The binder covers a patch of an NlpC/P60 family protein from Hyphomicrobiales where a helix meets neighbouring strands and loops. This surface mixes hydrophobic side chains with polar and charged ones, and it exposes backbone groups for hydrogen bonding. The binder is a nanobody (VHH), with three variable loops, CDR1 to CDR3, on a supporting framework. All complexes here are computed models, and all binding outcomes are predictions rather than measurements.

Target sequence: MSASFDQIVAEAKSWIGVKFKKGGRDRMGVDCIGLLVNVGRSCGIEINDTTEYSFDPEPAKFQQLVYGQTDPMPFQGLKPGSIILLRQSIFPMHTGILSRDAHGRLSVINANLHKRQVVEQPYTDWKDMVISLRSYKGVV

Starting nanobody: QVQLVESGGGLVQPGGRLRLSCAASGFTFEIIVMQWYRQSPGTERELVAAIFIRTGVTDYGDSVKGRFTISRDNAKTTVYLEMNSLKPEDTATYYCSANTNSDVYWGRGTQVTVSS

Structure prediction before any mutation:
């Protein structure tokens, strides 16, 4: 009954190209929270979602949503399938899922407003903005 | 025990300045980001300024950009908020916050009142 990190990565990759949509929660469009919720639930993980934590939530509520439903992961190793919390400019919180690209390089799958879709970007684009690495509860 | 202790709040006239301090102690995990938030009664907390402790990279809310400066001491245990050209709209309780990989911590807040 346990999801694996590989299953999380595979599911996250299936969302690449899905349109960005404020408050979106399906294949017609997602925001960063919608991506995390859908990936987790598709892998059989119980995860709560509320509209007050949608496109641009107040930072304390965003952190409570994520930290309260995940376990911390060590920064050493940067395990693919981990959730990565980011701080970006005047958007106080952003999230994504660590993966590896086709060349084996560490990457971040994220619902990206500026790219208008779920994209896979090099981890090095985000490394100086990382606040925390998390895992979904119960992942092996 | 983990503590964040704010100081430096008070009453000041419009156009005045204040310097807030936040001292961090008791942390066993690396502090990654420290931040200042503010809150007026009946509103949500507003991010004012943030600093990544290791690199010194900063960011600011639009309403304070150019007037407020966040900085850190050499020991990376205290952060400051230099507040210049204060306006009545800056009246709020100012909270210090610190992120580690494991959790988010908050201070008790310090009151800033800008009034003639």
């Amino acid at each position: 009954m346990s999801a694996s990190f590989d299953q999380i990565v595979a599911e996250a990759k299936s969302w690449i190209g899905v349109k960005f949509k404020k408050g979106g929660r399906d294949r017609m469009g997602v925001d960063c929270i919608g991506l995390l919720v859908n990936v987790g639930r598709s892998c059989g993980i119980e995860i709560n979602d509320t509209t007050e934590y949608s496109f641009d939530p107040e930072p304390a509520k965003f952190q409570q949503l994520v930290y309260g439903q995940t376990d911390p992961m060590p920064f050493q190793g940067l395990k693919p399938g981990s959730i990565i919390l980011l701080r970006q400019s005047i958007f106080p919180m952003h999230t994504g899922i660590l993966s590896r690209d086709a060349h084996g390089r560490l990457s971040v799958i994220n619902a990206n407003l500026h790219k208008r879709q779920v994209v896979e970007q090099p981890y090095t684009d985000w490394k100086d903005m990382v606040i925390s690495l998390r895992s979904y509860k119960g992942v092996v | 025990q983990v503590q964040l202790v704010e100081s430096g709040g008070g009453l000041v006239q419009p156009g005045g300045r204040l310097r807030l301090s936040c001292a961090a102690s008791g942390f066993t995990f690396e502090i990654i980001v420290m931040q200042w938030y503010r809150q007026s009664p009946g509103t949500e907390r507003e991010l004012v300024a943030a600093i990544f402790i290791r690199t010194g990279v900063t960011d600011y809310g639009d309403s304070v950009k150019g007037r407020f400066t966040i900085s850190r001491d050499n020991a990376k245990t205290t952060v400051y908020l230099e507040m210049n050209s204060l306006k009545p709209e800056d009246t709020a309780t100012y909270y210090c916050s610190a992120n580690t990989n494991s959790d988010v911590y908050w201070g008790r807040g310090t009151q800033v009142t800008v009034s003639s």

Numbering is sequential along each chain and follows no antibody scheme. Mutations are always in the binder, and each mutant is made from and compared with the working design, the best so far.

Q: What does Phe52Asp/Asn101Arg/Val104Gln do to the starting nanobody?

A: Predicted binding is far weaker. Originally, binder Phe52 in CDR2 rests on target Arg87 and Met129. In CDR3, Asn101 touches target Phe75 and hydrogen-bonds to Met73, Ser132, Leu133 and Arg134, while binder Val104 lies against target Gln63 and Tyr67. The mutant cannot be placed reliably, so no single mutation can be blamed.

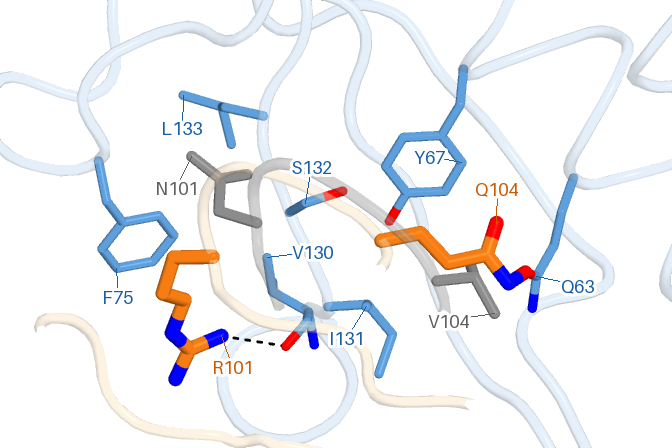
Asn101Arg and Val104Gln, with old side chains in gray, new ones in orange and target residues, including Tyr67 and Phe75, in blue. Dashes in these pictures mark polar contacts in a single prediction; the description keeps to bonds found in a majority of the models.

Q: How does Ile32Val/Val33Ala/Thr100Ser/Val104Ile fare?

A: It is inferior by the score. In the working design, CDR1 residue Ile32 contacts target Phe75 and Ile131, and binder Val33 grazes target Arg87 and Ile131. Shortening both may remove hydrophobic contact, but the new pose is uncertain and the CDR3 mutations could also contribute.

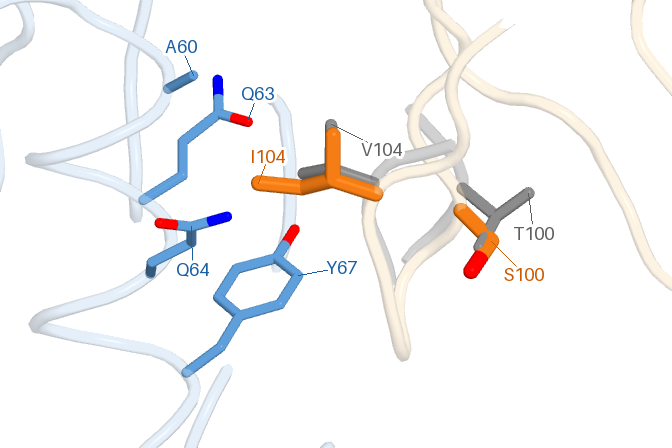
Val104Ile and Thr100Ser with target Ala60, Gln63, Gln64 and Tyr67.

Q: What follows from Phe52Tyr/Asp59Glu/Asn99Tyr/Asp103Thr?

A: The modelled interaction gets much weaker. Beforehand, binder Asp59 touches target Ser89 and hydrogen-bonds to the backbone of Ile90, while binder Asn99 meets target Ile131. Larger side chains might crowd these sites, though no dependable pose confirms it.

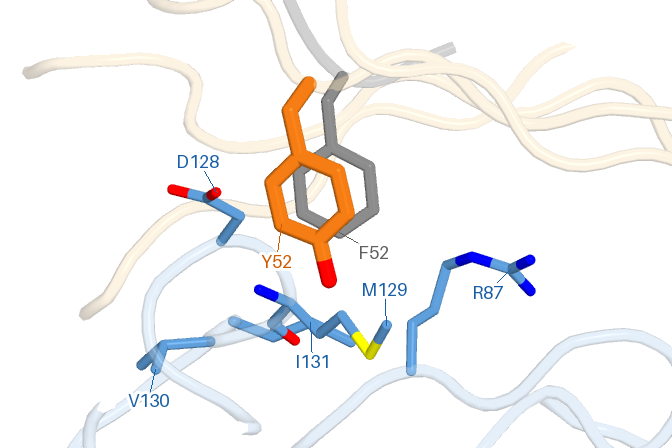
Phe52Tyr with target Arg87, Met129 and Ile131.

Q: What is the effect of Ala50Lys/Phe52Met/Asn101Tyr?

A: The combination is predicted to be highly damaging. Binder Ala50 lies just within reach of target Arg87, so lysine could bring like charges together. Tyrosine also removes the hydrogen-bonding amide of binder Asn101. Both explanations are tentative, because the mutant's placement is unresolved.

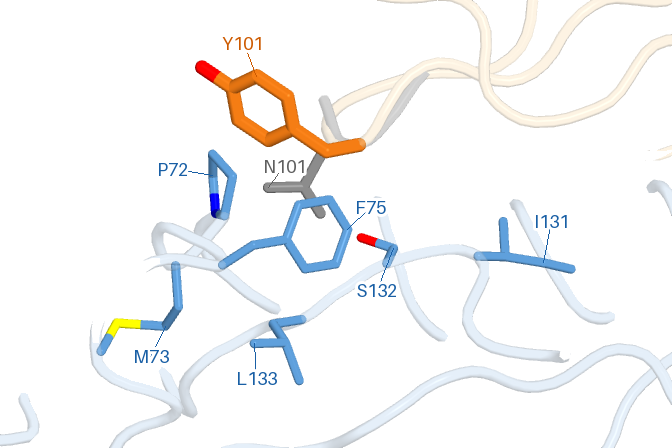
Asn101Tyr, laid onto the earlier design's pose, with target Met73, Phe75 and Ser132.

Q: How does Phe52Leu/Asp59Ser/Asn99Ser/Asp103Glu compare?

A: It is far inferior by the score. Smaller side chains replace those touching target Arg87, Met129, Ser89 and Ile131. They may leave gaps, but without a trustworthy pose the new contacts are unknown.

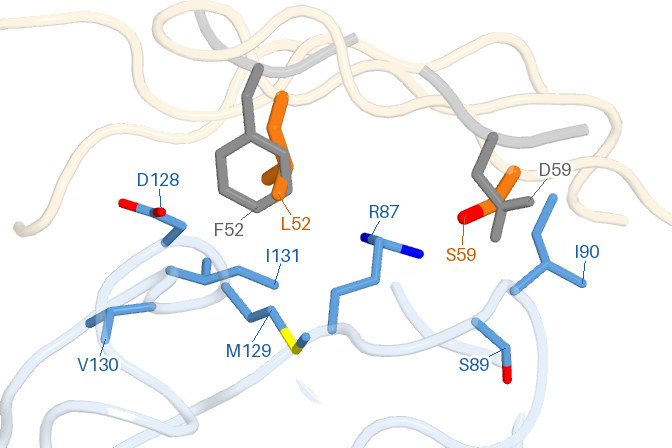
Phe52Leu and Asp59Ser with target Arg87, Ser89, Ile90 and Met129.

Q: What does Val33Ile, in CDR1, do alone?

A: Predicted binding is weaker. The valine only brushes target Arg87 and Ile131, yet one extra carbon leaves the binder without a reliable pose. Light contact, it seems, need not mean spare room.

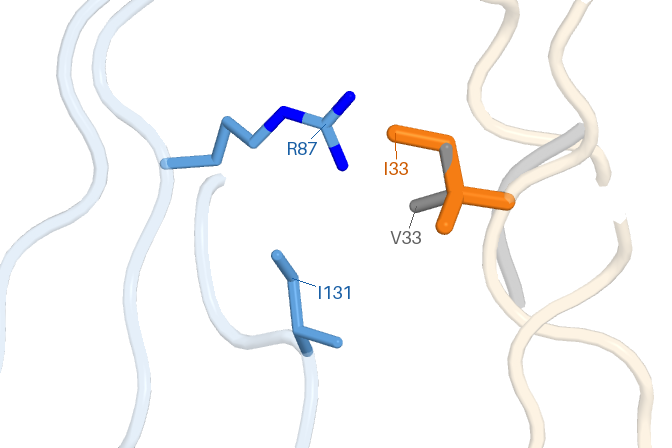
Val33Ile with target Arg87 and Ile131.

Q: What does Asn99Leu, in CDR3, do?

A: The modelled interaction gets stronger, and this mutant becomes the working design. Asparagine touches target Ile131, whereas leucine also reaches Gln63 and Pro92, suggesting that a nonpolar side chain fills this spot better. Elsewhere, binder Gln35 and Tyr37 gain hydrogen bonds to target Gln63, and framework Leu47 meets target Pro59. Binder Asp59 and Val104 lose their packing against target Ser89 and Gln63, respectively.

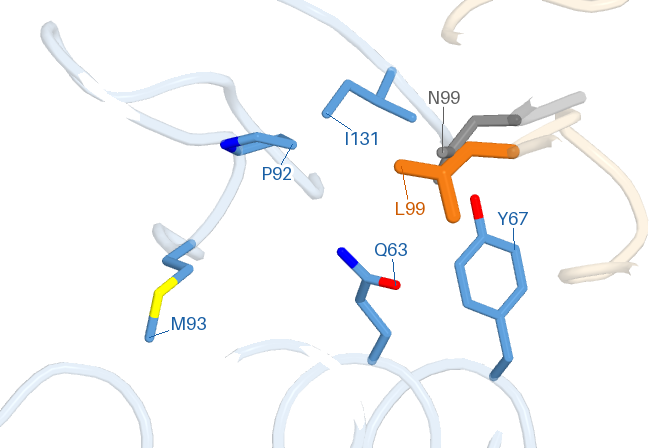
Asn99Leu with target Gln63, Pro92, Met93 and Ile131.

Q: What happens with Phe52Tyr/Ser102Arg/Asp103Arg?

A: Predicted binding is much weaker. The backbone of binder Ser102 hydrogen-bonds to target Arg134, which binder Asp103 also lightly touches. Two new arginines could be repelled by that positive charge, but the pose is uncertain and the tyrosine's share is unknown.

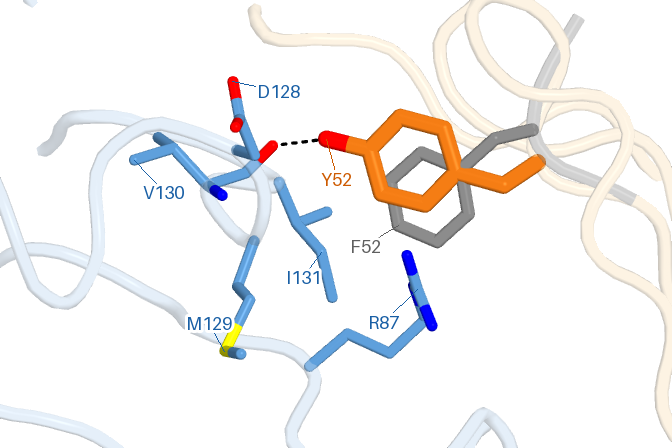
Phe52Tyr with target Arg87 and the stretch from Asp128 to Ile131.

Q: How does the single mutation Thr100Ile fare?

A: It is predicted to be severely damaging. Binder Thr100 bonds to target Tyr67 through its backbone, which isoleucine could also offer, so that contact does not explain the result. The mutant has no convincing pose, and perhaps the threonine hydroxyl helps shape CDR3.

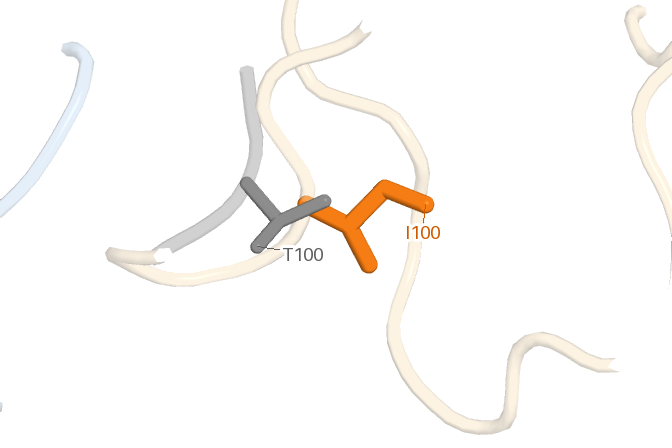
Thr100Ile, laid onto the earlier design's pose, with no target residue close enough to draw.

Q: What about Val104Leu by itself?

A: It is predicted to be tolerated, scoring about the same, and is not carried forward. Valine contacts target Tyr67, and the longer leucine adds Gln63 and Gln64 along the helix. Losses elsewhere may offset this: binder Ile32 leaves target Phe75, and binder Asn101 stops hydrogen-bonding to target Ser132.

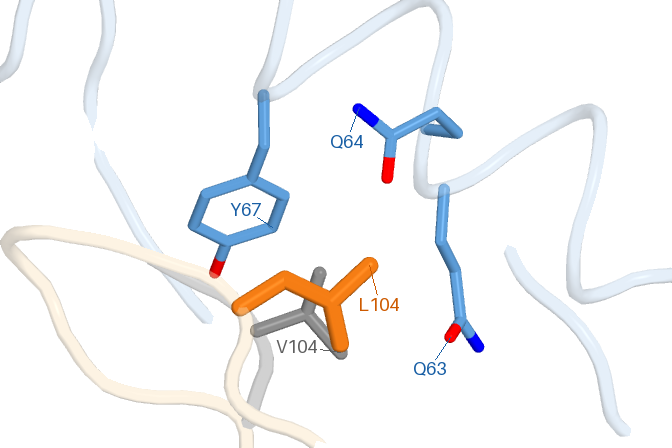
Val104Leu with target Gln63, Gln64 and Tyr67.

Q: What comes of Phe52Asp/Val57Lys/Asn101Arg/Val104Leu?

A: Predicted binding is stronger, and all four mutations enter the working design. The pose shifts. Where binder Phe52 leaned on target Arg87, aspartate forms a salt bridge with it and touches Ile90. Binder Arg101 keeps contact with target Phe75 and trades the asparagine's hydrogen bonds for ones to the backbones of target Val130 and Leu133. Binder Leu104 stays on target Tyr67, and binder Lys57, like the valine before it, hardly touches the target.

Binder Ala50 now meets target Ile90, and binder Asp103 forms a salt bridge with target Arg134, while binder Ile32, Val33 and Thr100 lose contacts. Charge pairing plausibly helps, though no mutation is isolated. Phe52Asp and Asn101Arg also occur in the much inferior first mutant, so their value appears to depend on context, perhaps the leucines at binder positions 99 and 104.

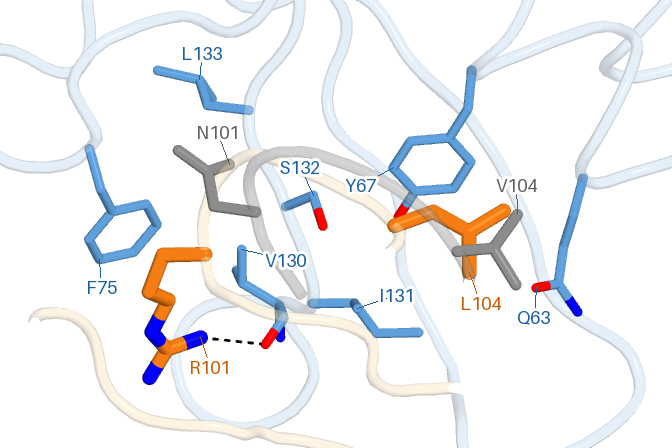
Asn101Arg and Val104Leu with target Tyr67, Phe75, Val130 and Leu133.

Q: How does the design respond to Leu99Ala/Arg101Gln/Leu104His?

A: The modelled interaction gets far weaker. In the working design, binder Leu99 nestles among target Tyr67, Met93 and Ile131, and binder Leu104 shares that tyrosine. Small alanine and more polar histidine probably erode this hydrophobic cluster, although the mutant cannot be positioned with confidence and Arg101Gln may matter too.

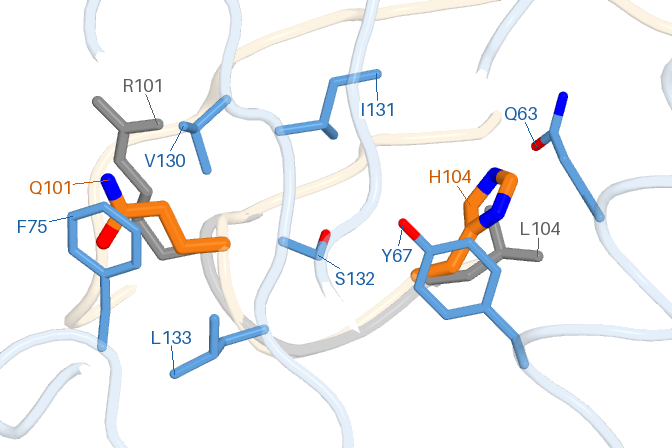
Arg101Gln and Leu104His, laid onto the earlier design's pose, with target Tyr67, Phe75 and Val130.

Q: What does Ile51Met/Asp59Asn/Ser102Asn do?

A: By the score, it is greatly inferior. Binder Asp59 lies against target Ile90 and Phe91 and bonds to the latter's backbone, whereas asparagine only skims them. Binder Met51 makes no steady contact, and Asn102 retains the backbone bond to target Arg134. Binder Ala50 and Asp52 also lose their packing with target Ile90, which suggests a loosening of CDR2.

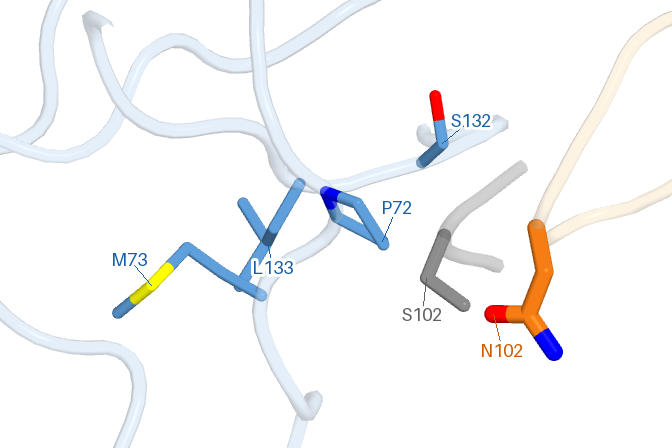
Ser102Asn with target Pro72, Met73, Ser132 and Leu133.

Q: What is the outcome of Phe29Ser/Asp52Asn/Thr58Ala/Asp103Asn?

A: This set is predicted to be very damaging. It neutralizes binder Asp52 and Asp103, the salt-bridge partners of target Arg87 and Arg134, while binder Phe29 and Thr58 have little or no contact to lose. Lost charge pairing is a plausible cause, but there is no reliable pose, and the two bridges need not matter equally.

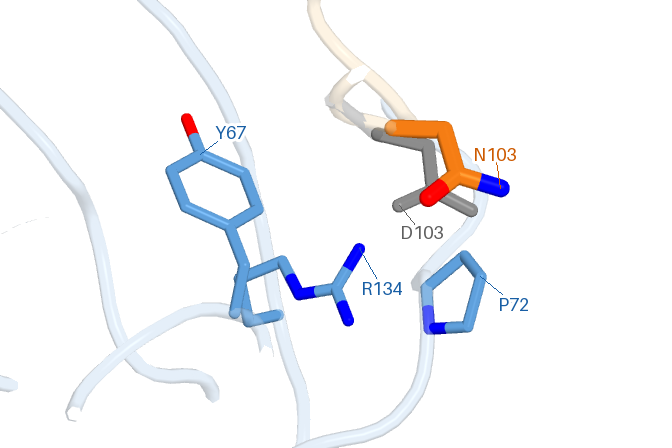
Asp103Asn, laid onto the earlier design's pose, with target Tyr67, Pro72 and Arg134.

Q: What does Ser102Asp do on its own?

A: Predicted binding is far weaker. The backbone bond to target Arg134 survives, but binder Asp103 loses its salt bridge there, binder Asp52 leaves target Ile90, and binder Arg101 releases target Val130. Gains such as binder Leu99 touching target Pro92 do not compensate. A second negative charge beside binder Asp103 may unsettle the loop.

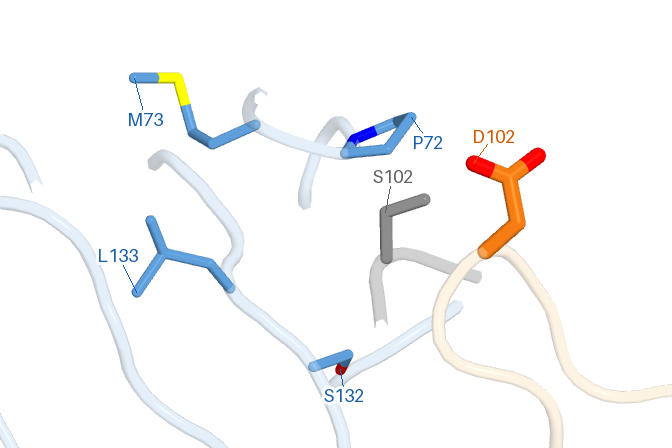
Ser102Asp with target Pro72, Met73, Ser132 and Leu133.

Q: How does Phe29Asn/Ser102Leu/Asp103Asn compare?

A: It is predicted to be advantageous and becomes the working design. Binder Leu102 keeps the backbone bond to target Arg134 and adds contact with the nonpolar ring of target Pro72. Binder Asn103 gives up the salt bridge, which thus appears dispensable here, and binder position 29 still has no steady contact. Binder Ile32 and Asp52 gain packing against target Arg87, and binder Thr100 regains its bond to target Tyr67, though binder Arg101 loses its bond to target Val130. The leucine is a plausible contributor, but the three effects cannot be separated.

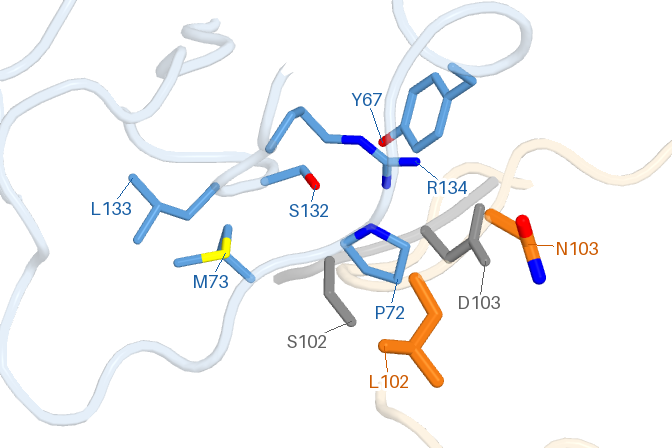
Ser102Leu and Asp103Asn with target Tyr67, Pro72 and Arg134.

Q: What is the effect of Val33Tyr/Leu99Lys/Leu102Ile/Leu104Gly?

A: The modelled interaction gets much weaker, so the working design stays unchanged. Lysine puts a charge where binder Leu99 sits among target Gln63, Tyr67, Met93 and Ile131, and glycine removes the side chain that binder Leu104 lays along the target's helix. Tyrosine may be too bulky where binder Val33 meets target Ile90, and isoleucine may fit target Pro72 differently from binder Leu102. With no dependable pose for the mutant, any of the four could contribute.

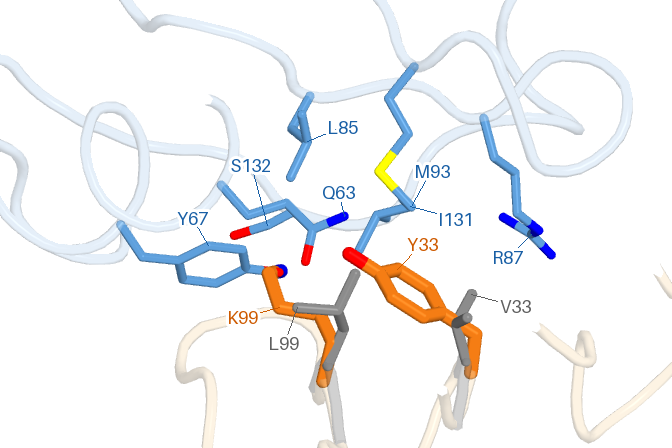
Leu99Lys and Val33Tyr, laid onto the earlier design's pose, with target Tyr67, Arg87, Met93 and Ile131.

The best design overall carries Phe29Asn/Phe52Asp/Val57Lys/Asn99Leu/Asn101Arg/Ser102Leu/Asp103Asn/Val104Leu. Its predicted binding is far stronger than the starting nanobody's, and its interface is modelled with confidence.

Final sequence: QVQLVESGGGLVQPGGRLRLSCAASGFTNEIIVMQWYRQSPGTERELVAAIDIRTGKTDYGDSVKGRFTISRDNAKTTVYLEMNSLKPEDTATYYCSALTRLNLYWGRGTQVTVSS

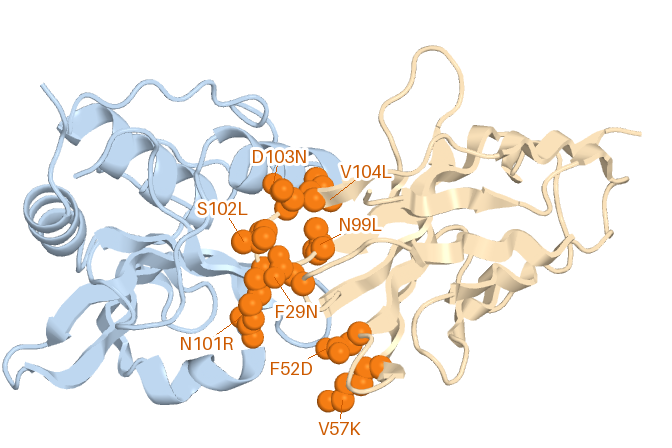
The whole final complex, with the target in pale blue, the binder in pale orange and side chains that differ from the start as orange spheres.

Against this target, the predictions favor a CDR3 that combines nonpolar side chains with backbone hydrogen bonds. The clearest evidence is for leucine at binder position 99, against target Gln63, Tyr67, Met93 and Ile131. Leucine also appears to suit binder position 102, beside target Pro72, and is tolerated at binder position 104, along the helix. Binder Arg101 rests on target Phe75, while the backbone of binder residues 100 to 102 bonds to target Tyr67, Ser132 and Arg134.

In CDR2, the favored arrangement has aspartate at 52, paired with target Arg87, and a small Ala50 together with Asp59, both against target Ile90 and Phe91. The target's helix is held by binder Gln35 and Tyr37, which hydrogen-bond to target Gln63, and by framework Glu44, Leu47 and Trp106, which meet target Lys61, Pro59 and Ala60, respectively.

The predictions argue most directly against Val33Ile, Thr100Ile and Ser102Asp, each damaging alone. With less certainty, since the evidence comes from combined mutations, they also disfavor a small or charged side chain at binder position 99, a polar residue or glycine at binder position 104, and neutralizing the CDR2 aspartates.